Biochemist: A phenylalanine on a loop marks the site on our target, a Tox-PL-2 domain-containing protein from Cyanophyceae.

The target sequence, possibly a single domain, is: MSSNDPVFPEVVRIASGFGIFDCIPCARAIKEFLVERGVQGKHIKLDTGSQDPLYGRIYDDSVGELISTTGHHEAVVVEIEGEEIVVDNIHPEGILRSVWMQNLYSPILEVGRKFQITEQMF

The starting minibinder, 69 residues long, is: QSEEERRRMIRVLQRFLRKVEKRYRELQRELAEAEAAGNPKAAASIQRELREYQALREVIKSRLRELQA

Computed backbone of the complex, before any changes:
Amino acid sequence: MSSNDPVFPEVVRIASGFGIFDCIPCARAIKEFLVERGVQGKHIKLDTGSQDPLYGRIYDDSVGELISTTGHHEAVVVEIEGEEIVVDNIHPEGILRSVWMQNLYSPILEVGRKFQITEQMF
Amino acid sequence: QSEEERRRMIRVLQRFLRKVEKRYRELQRELAEAEAAGNPKAAASIQRELREYQALREVIKSRLRELQA
Repeated sequence: MSSNDPVFPEVVRIASGFGIFDCIPCARAIKEFLVERGVQGKHIKLDTGSQDPLYGRIYDDSVGELISTTGHHEAVVVEIEGEEIVVDNIHPEGILRSVWMQNLYSPILEVGRKFQITEQMF
Repeated sequence: QSEEERRRMIRVLQRFLRKVEKRYRELQRELAEAEAAGNPKAAASIQRELREYQALREVIKSRLRELQA
């Protein structure tokens, strides 16, 4: 998808309508819009695998915010000019996937665990 | 090995607590601003965030007490 494609500005507008803990409805709304427009993407689900009150939290260091109280986060990835761009309720303007991953933090990382990541093409 | 791992975790949690407490103080200021501006939607959203940050602070502090006992 080109950065000049009018589809991406609408994705930004959709994502901007969701609050900090609304990752699931945000990802669903973006996915539904892209599917309706025939634009391919990825639905990413990320999970700590823990319900522990400390370890089961997700923090985004780029915005200094706790973004998940359940240990679960969702986002949509679109390709723009050969780059994978993530859009979620935290970064409605889009962010490089590699940068997005580097900014995500949970105490699970300090004990040698990794985020559990699944993605589904759509 | 075990003792070194405990000391490392204490340092990690103290660093994390500083980040959490910094954001907590920022949210308190934002709440005061939203209330002064008469913006009840913003105030309610910030209050929800504050409750989550307060809970997280207490979990980190409790874990630190256990490790430092």

Structural biologist: Every structure and outcome here is computed, and none is confirmed by experiment. Binder helix 1 lies against target residues including Y59, D61 and E110, while helix 2 covers R57, L66 and that phenylalanine, F21.

Biochemist: The first mutant changes helix 2, where R48 rests on the target's F21 and L56 on its R57. What would you expect R48L with L56A to do to binding?

Structural biologist: Probably weaken it, so the starting design remains the running best. No reliable placement emerges. Both side chains shrink and may cover the target less well, but their effects can't be separated.

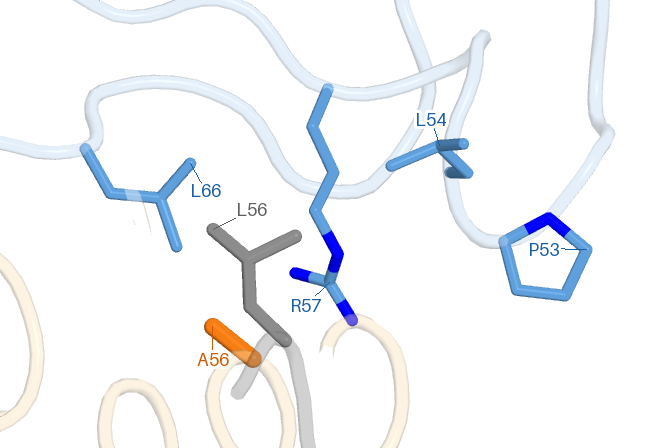
L56A, with the old side chain gray, the new one orange, and target residues P53, L54, R57 and L66 blue. Each close-up shows one of several predicted models, with close polar atoms joined by dashes; the discussion ignores those that don't recur across predictions.

Biochemist: Neither R25 in helix 1 nor A55 in helix 2 touches the target consistently. After R25Y and A55S, is binding more or less avid?

Structural biologist: More avid, the prediction suggests, and both changes are kept. S55 hydrogen-bonds to the target's R57, while Y25 finds no lasting partner. The serine hydroxyl is a plausible reason, though it isn't tested alone.

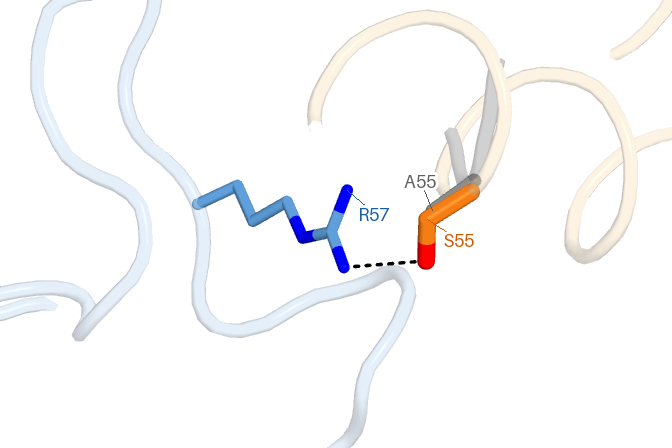
A55S beside the target's R57.

Biochemist: E52 in helix 2 lies against the target's F21 and T69. Briefly: E52Y and binding?

Structural biologist: Predicted to impair it, so E52 stays. The binder has no dependable position, perhaps because the ring is too bulky for that spot.

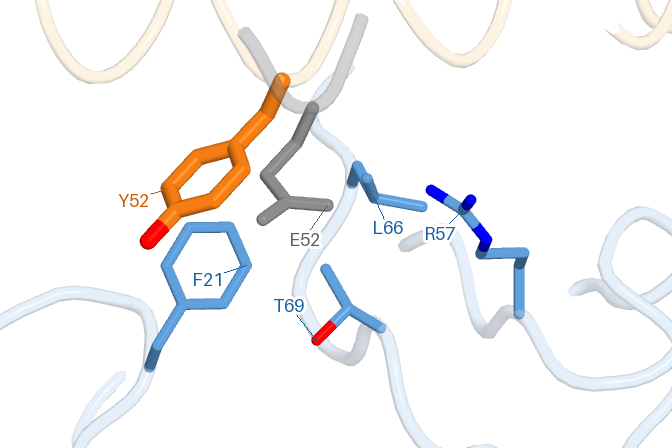
E52Y with target residues F21, R57, L66 and T69.

Biochemist: M9 in helix 1 only grazes the target's Y55 and V111. What should M9F do, if anything?

Structural biologist: I'd expect stronger binding, and F9 joins the running best. It sits against the target's Y55 and E110. A broad, rigid ring probably fills space that flexible methionine leaves open.

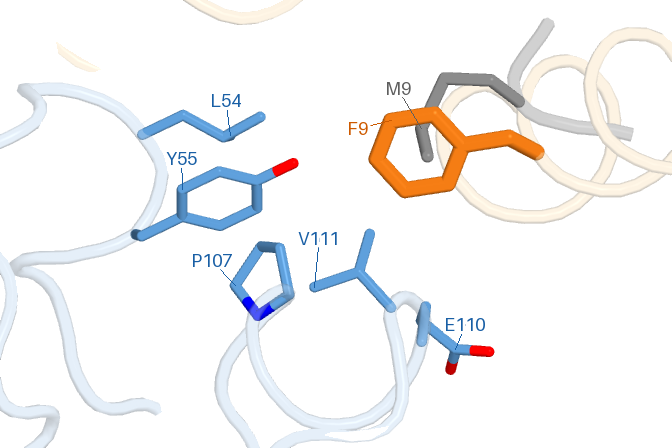
M9F with target residues L54, Y55, P107, E110 and V111.

Biochemist: S62 in helix 2 has no regular target partner. Does the binder hold more or less tightly after S62R?

Structural biologist: Less tightly, as modelled, so the change is dropped. Arginine finds no partner either, and the contacts don't explain the loss.

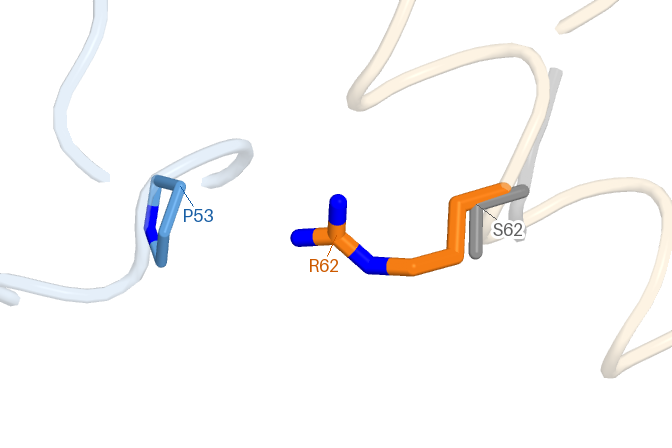
S62R near the target's P53.

Biochemist: In helix 1, F16 nestles against the target's Y59, Y105 and P107, and R23 lies along its E65, forming a salt bridge. Your verdict on F16L with R23H?

Structural biologist: A large predicted loss, and neither is kept. The binder's placement becomes uncertain. Leucine offers less surface to the tyrosines, and histidine is short and mostly neutral, so either could be responsible.

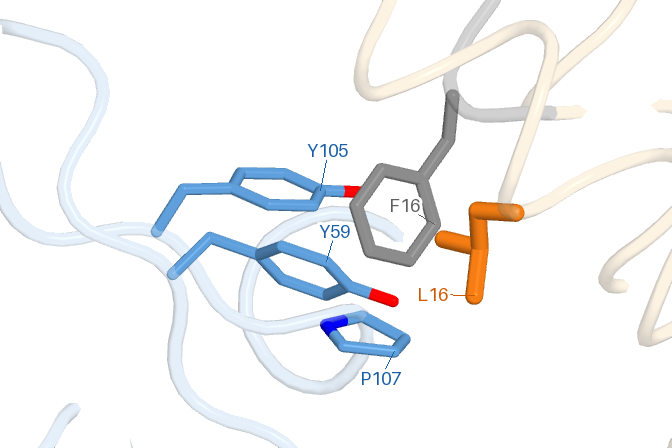
F16L with target residues Y59, Y105 and P107.

Biochemist: R7 in helix 1 makes no sustained contact with the target. What do you expect from R7Q?

Structural biologist: Weaker binding is predicted, so the running best stands. Q7 makes none either, leaving no evident cause at the interface.

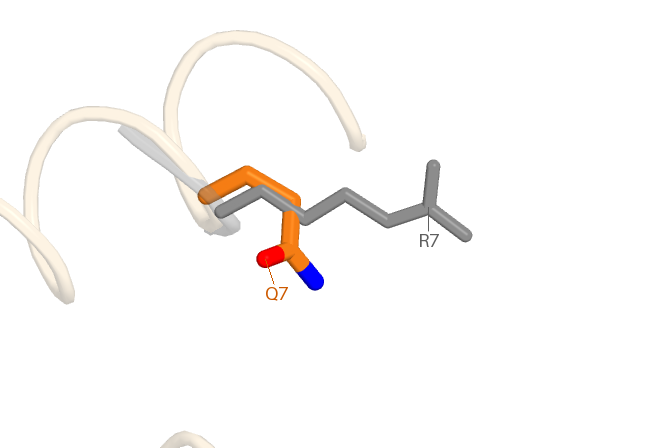
R7Q, with no target residue close enough to draw.

Biochemist: The binder's R23 pairs with the target's E65, and its R48 leans on the target's F21. More or less avid after R23N and R48K?

Structural biologist: Far less, by prediction, and both are discarded. No convincing arrangement appears. Lysine keeps its position's charge, whereas asparagine loses charge and reach. That makes the salt bridge a suspect, without clearing R48K.

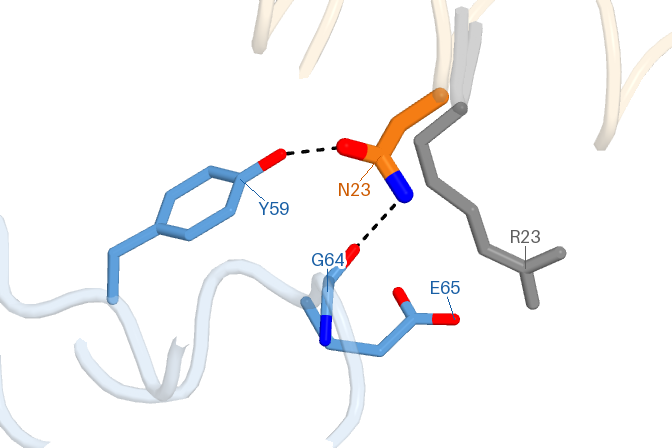
R23N with target residues Y59, G64 and E65.

Biochemist: Back to the binder's E52, against the target's F21 and T69. In short, E52D?

Structural biologist: It greatly impairs predicted binding, so glutamate stays. There is no trustworthy fit, although aspartate has the same charge and is just one methylene shorter. Since tyrosine also loses, length and shape seem to matter here.

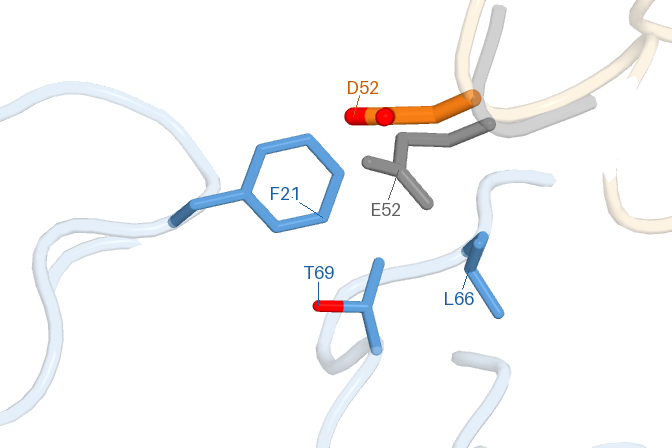
E52D with target residues F21, L66 and T69.

Biochemist: R8 in helix 1 forms a salt bridge with the target's E110 and hydrogen-bonds to its backbone. What would R8I do to binding?

Structural biologist: I'd expect it to weaken sharply, and R8 is retained. I8 has no steady hold on the target, presumably because a short hydrocarbon supplies neither charge nor a hydrogen-bond donor.

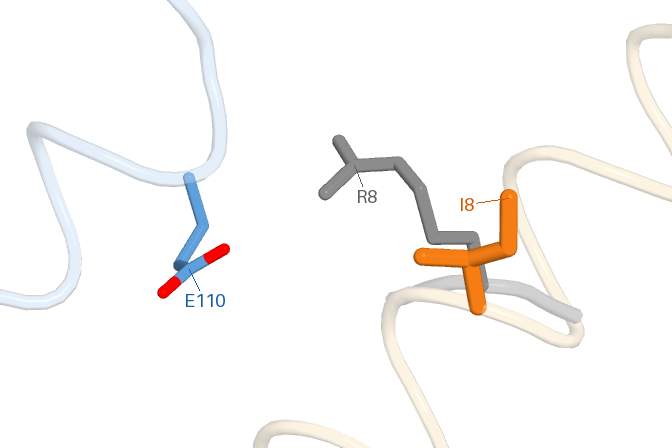
R8I beside the target's E110.

Biochemist: The binder's R23 bridges to the target's E65. E49, in helix 2, touches the target's I20 and sits near that same negative charge. Tighter or looser with R23F and E49D?

Structural biologist: Much looser, as computed, so neither goes forward. The new contacts can't be read reliably. Phenylalanine cannot form the salt bridge and aspartate remains negative, so the pair may remove an attraction while leaving a repulsion.

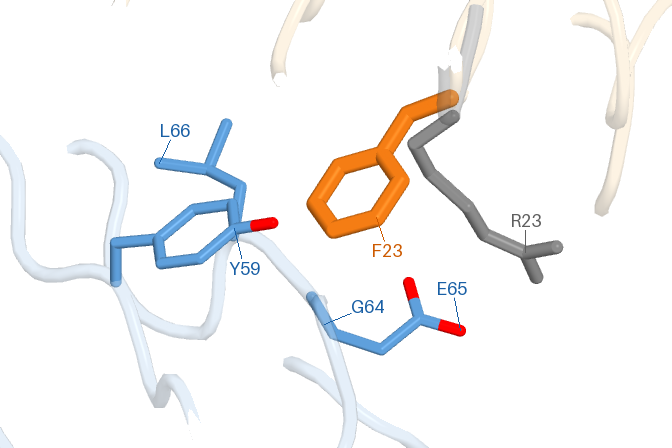
R23F laid onto the earlier design's pose, with target residues Y59, G64, E65 and L66.

Biochemist: E35 in helix 1 has no stable contact with the target. Briefly, E35V and binding?

Structural biologist: Predicted to improve it, so V35 is carried forward. Valine doesn't engage the target either, and the gain is unexplained by contacts.

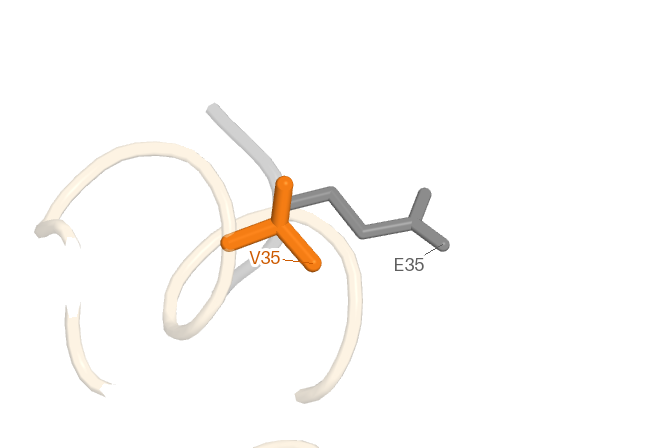
E35V, with no target residue near enough to show.

Biochemist: In helix 1, F9 now touches the target's Y55, E110 and V111, while K19 lies on its Y59 and forms a salt bridge with its D61. What should F9A with K19F do?

Structural biologist: Weaken binding greatly, the prediction says, and both are set aside. The binder finds no clear seat. Losing the ring at 9, the charge at 19, or both could account for it.

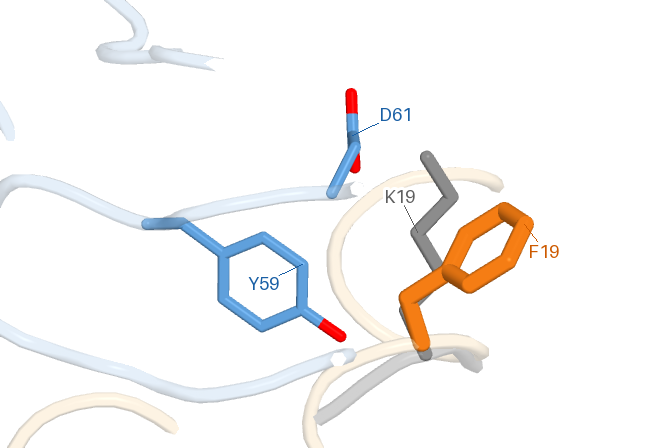
K19F overlaid on the earlier design's pose, with target residues Y59 and D61.

Biochemist: The binder's R7 still lacks a partner, and its E49 touches the target's I20, close to E65. After R7Q and E49Q, more or less avid?

Structural biologist: Far more avid, as modelled, and this becomes the running best. Q49 contacts the target's I20 and F21 and hydrogen-bonds to its E65. Q7 remains unengaged, and the binder's F9 loses touch with the target's Y55. Since R7Q alone fares worse in an earlier design, E49Q probably supplies the gain, trading repulsion for a hydrogen bond at about the same length.

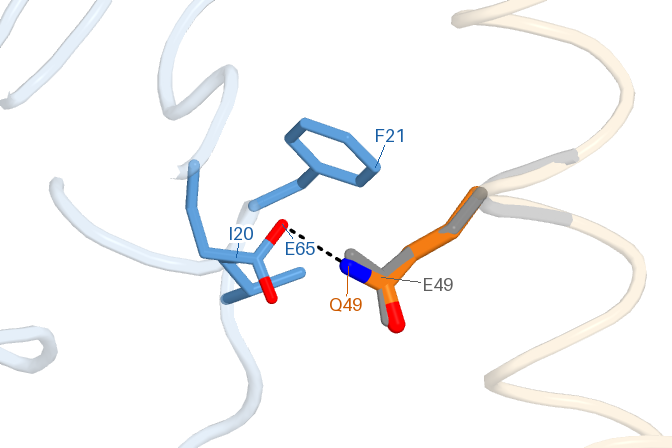
E49Q with target residues I20, F21 and E65.

Biochemist: The binder's R8 grips the target's E110. Y53 in helix 2 rests on the target's L66, hydrogen-bonding to its backbone and to neighbouring E65. In brief, R8N with Y53F?

Structural biologist: Predicted binding suffers, so neither is adopted. N8 lets go of the target. F53 lies against E65 and L66 without the hydrogen bonds, and the binder's L13 picks up the target's P107. Lost polar contacts at either position could explain the decline.

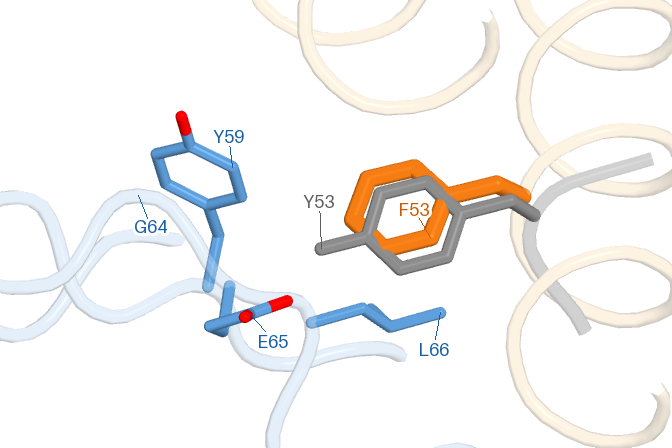
Y53F with target residues Y59, G64, E65 and L66.

Biochemist: The binder's R23 pairs with the target's E65, while R63 in helix 2 now forms a salt bridge with the target's D52 and touches its L54. What would you expect of R23L with R63K?

Structural biologist: Much weaker predicted binding, so both arginines stay. The complex has no well-defined geometry. Every mutant replacing R23 fares far worse, suggesting that its salt bridge matters, though R23 is never changed alone.

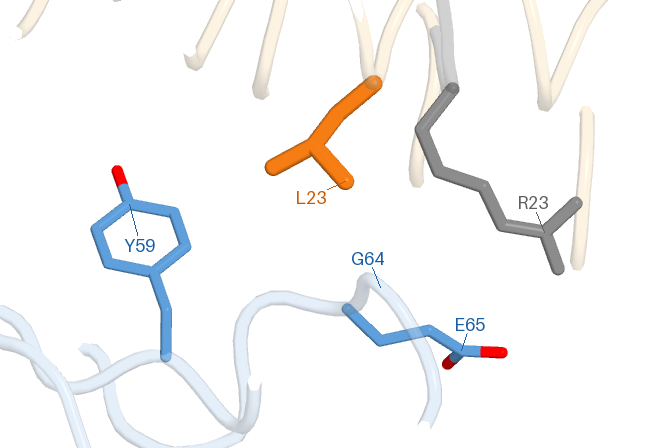
R23L with target residues Y59, G64 and E65.

Biochemist: Which design is best overall?

Structural biologist: The one carrying R7Q, M9F, R25Y, E35V, E49Q and A55S. It is predicted to bind far better than the start, with a confidently modelled interface.

Its sequence is: QSEEERQRFIRVLQRFLRKVEKRYYELQRELAEAVAAGNPKAAASIQRQLREYQSLREVIKSRLRELQA

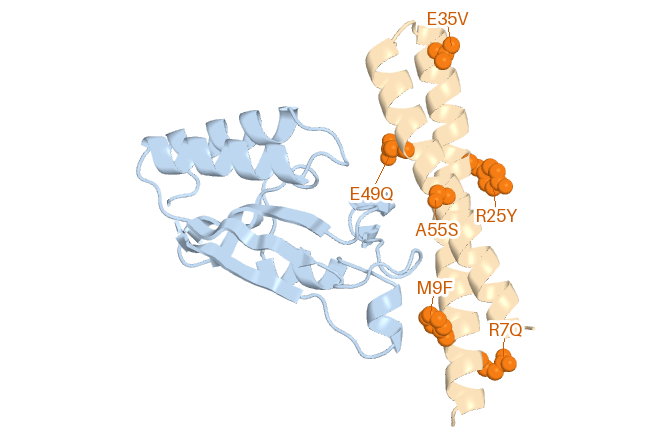
The whole final complex, with the target pale blue, the binder pale orange, and side chains that differ from the start as orange spheres.

Biochemist: So what does this target want from a binder?

Structural biologist: The predictions favor long, positive side chains facing its acids: binder R8, K19, R23 and R63 opposite target E110, D61, E65 and D52, respectively. Only R8 is tested alone. They also favor nonpolar cover, with binder F9 on target E110 and V111, F16 on Y59, Y105 and P107, L56 on R57 and L66, and L13 and V59 on L54.

Around the target's F21, the preferred binder residues are R48, a full-length glutamate at 52 and a neutral amide at 49. Nearby, the binder's Y53 and S55 offer hydroxyls for hydrogen bonds.

The predictions argue against placing an acid beside the target's E65, shortening or enlarging binder residue 52, and giving up salt bridges for hydrophobic or short polar side chains. Extra positive charge is not enough in itself, as S62R suggests: the charges worth keeping at this interface appear to be those that reach a partner.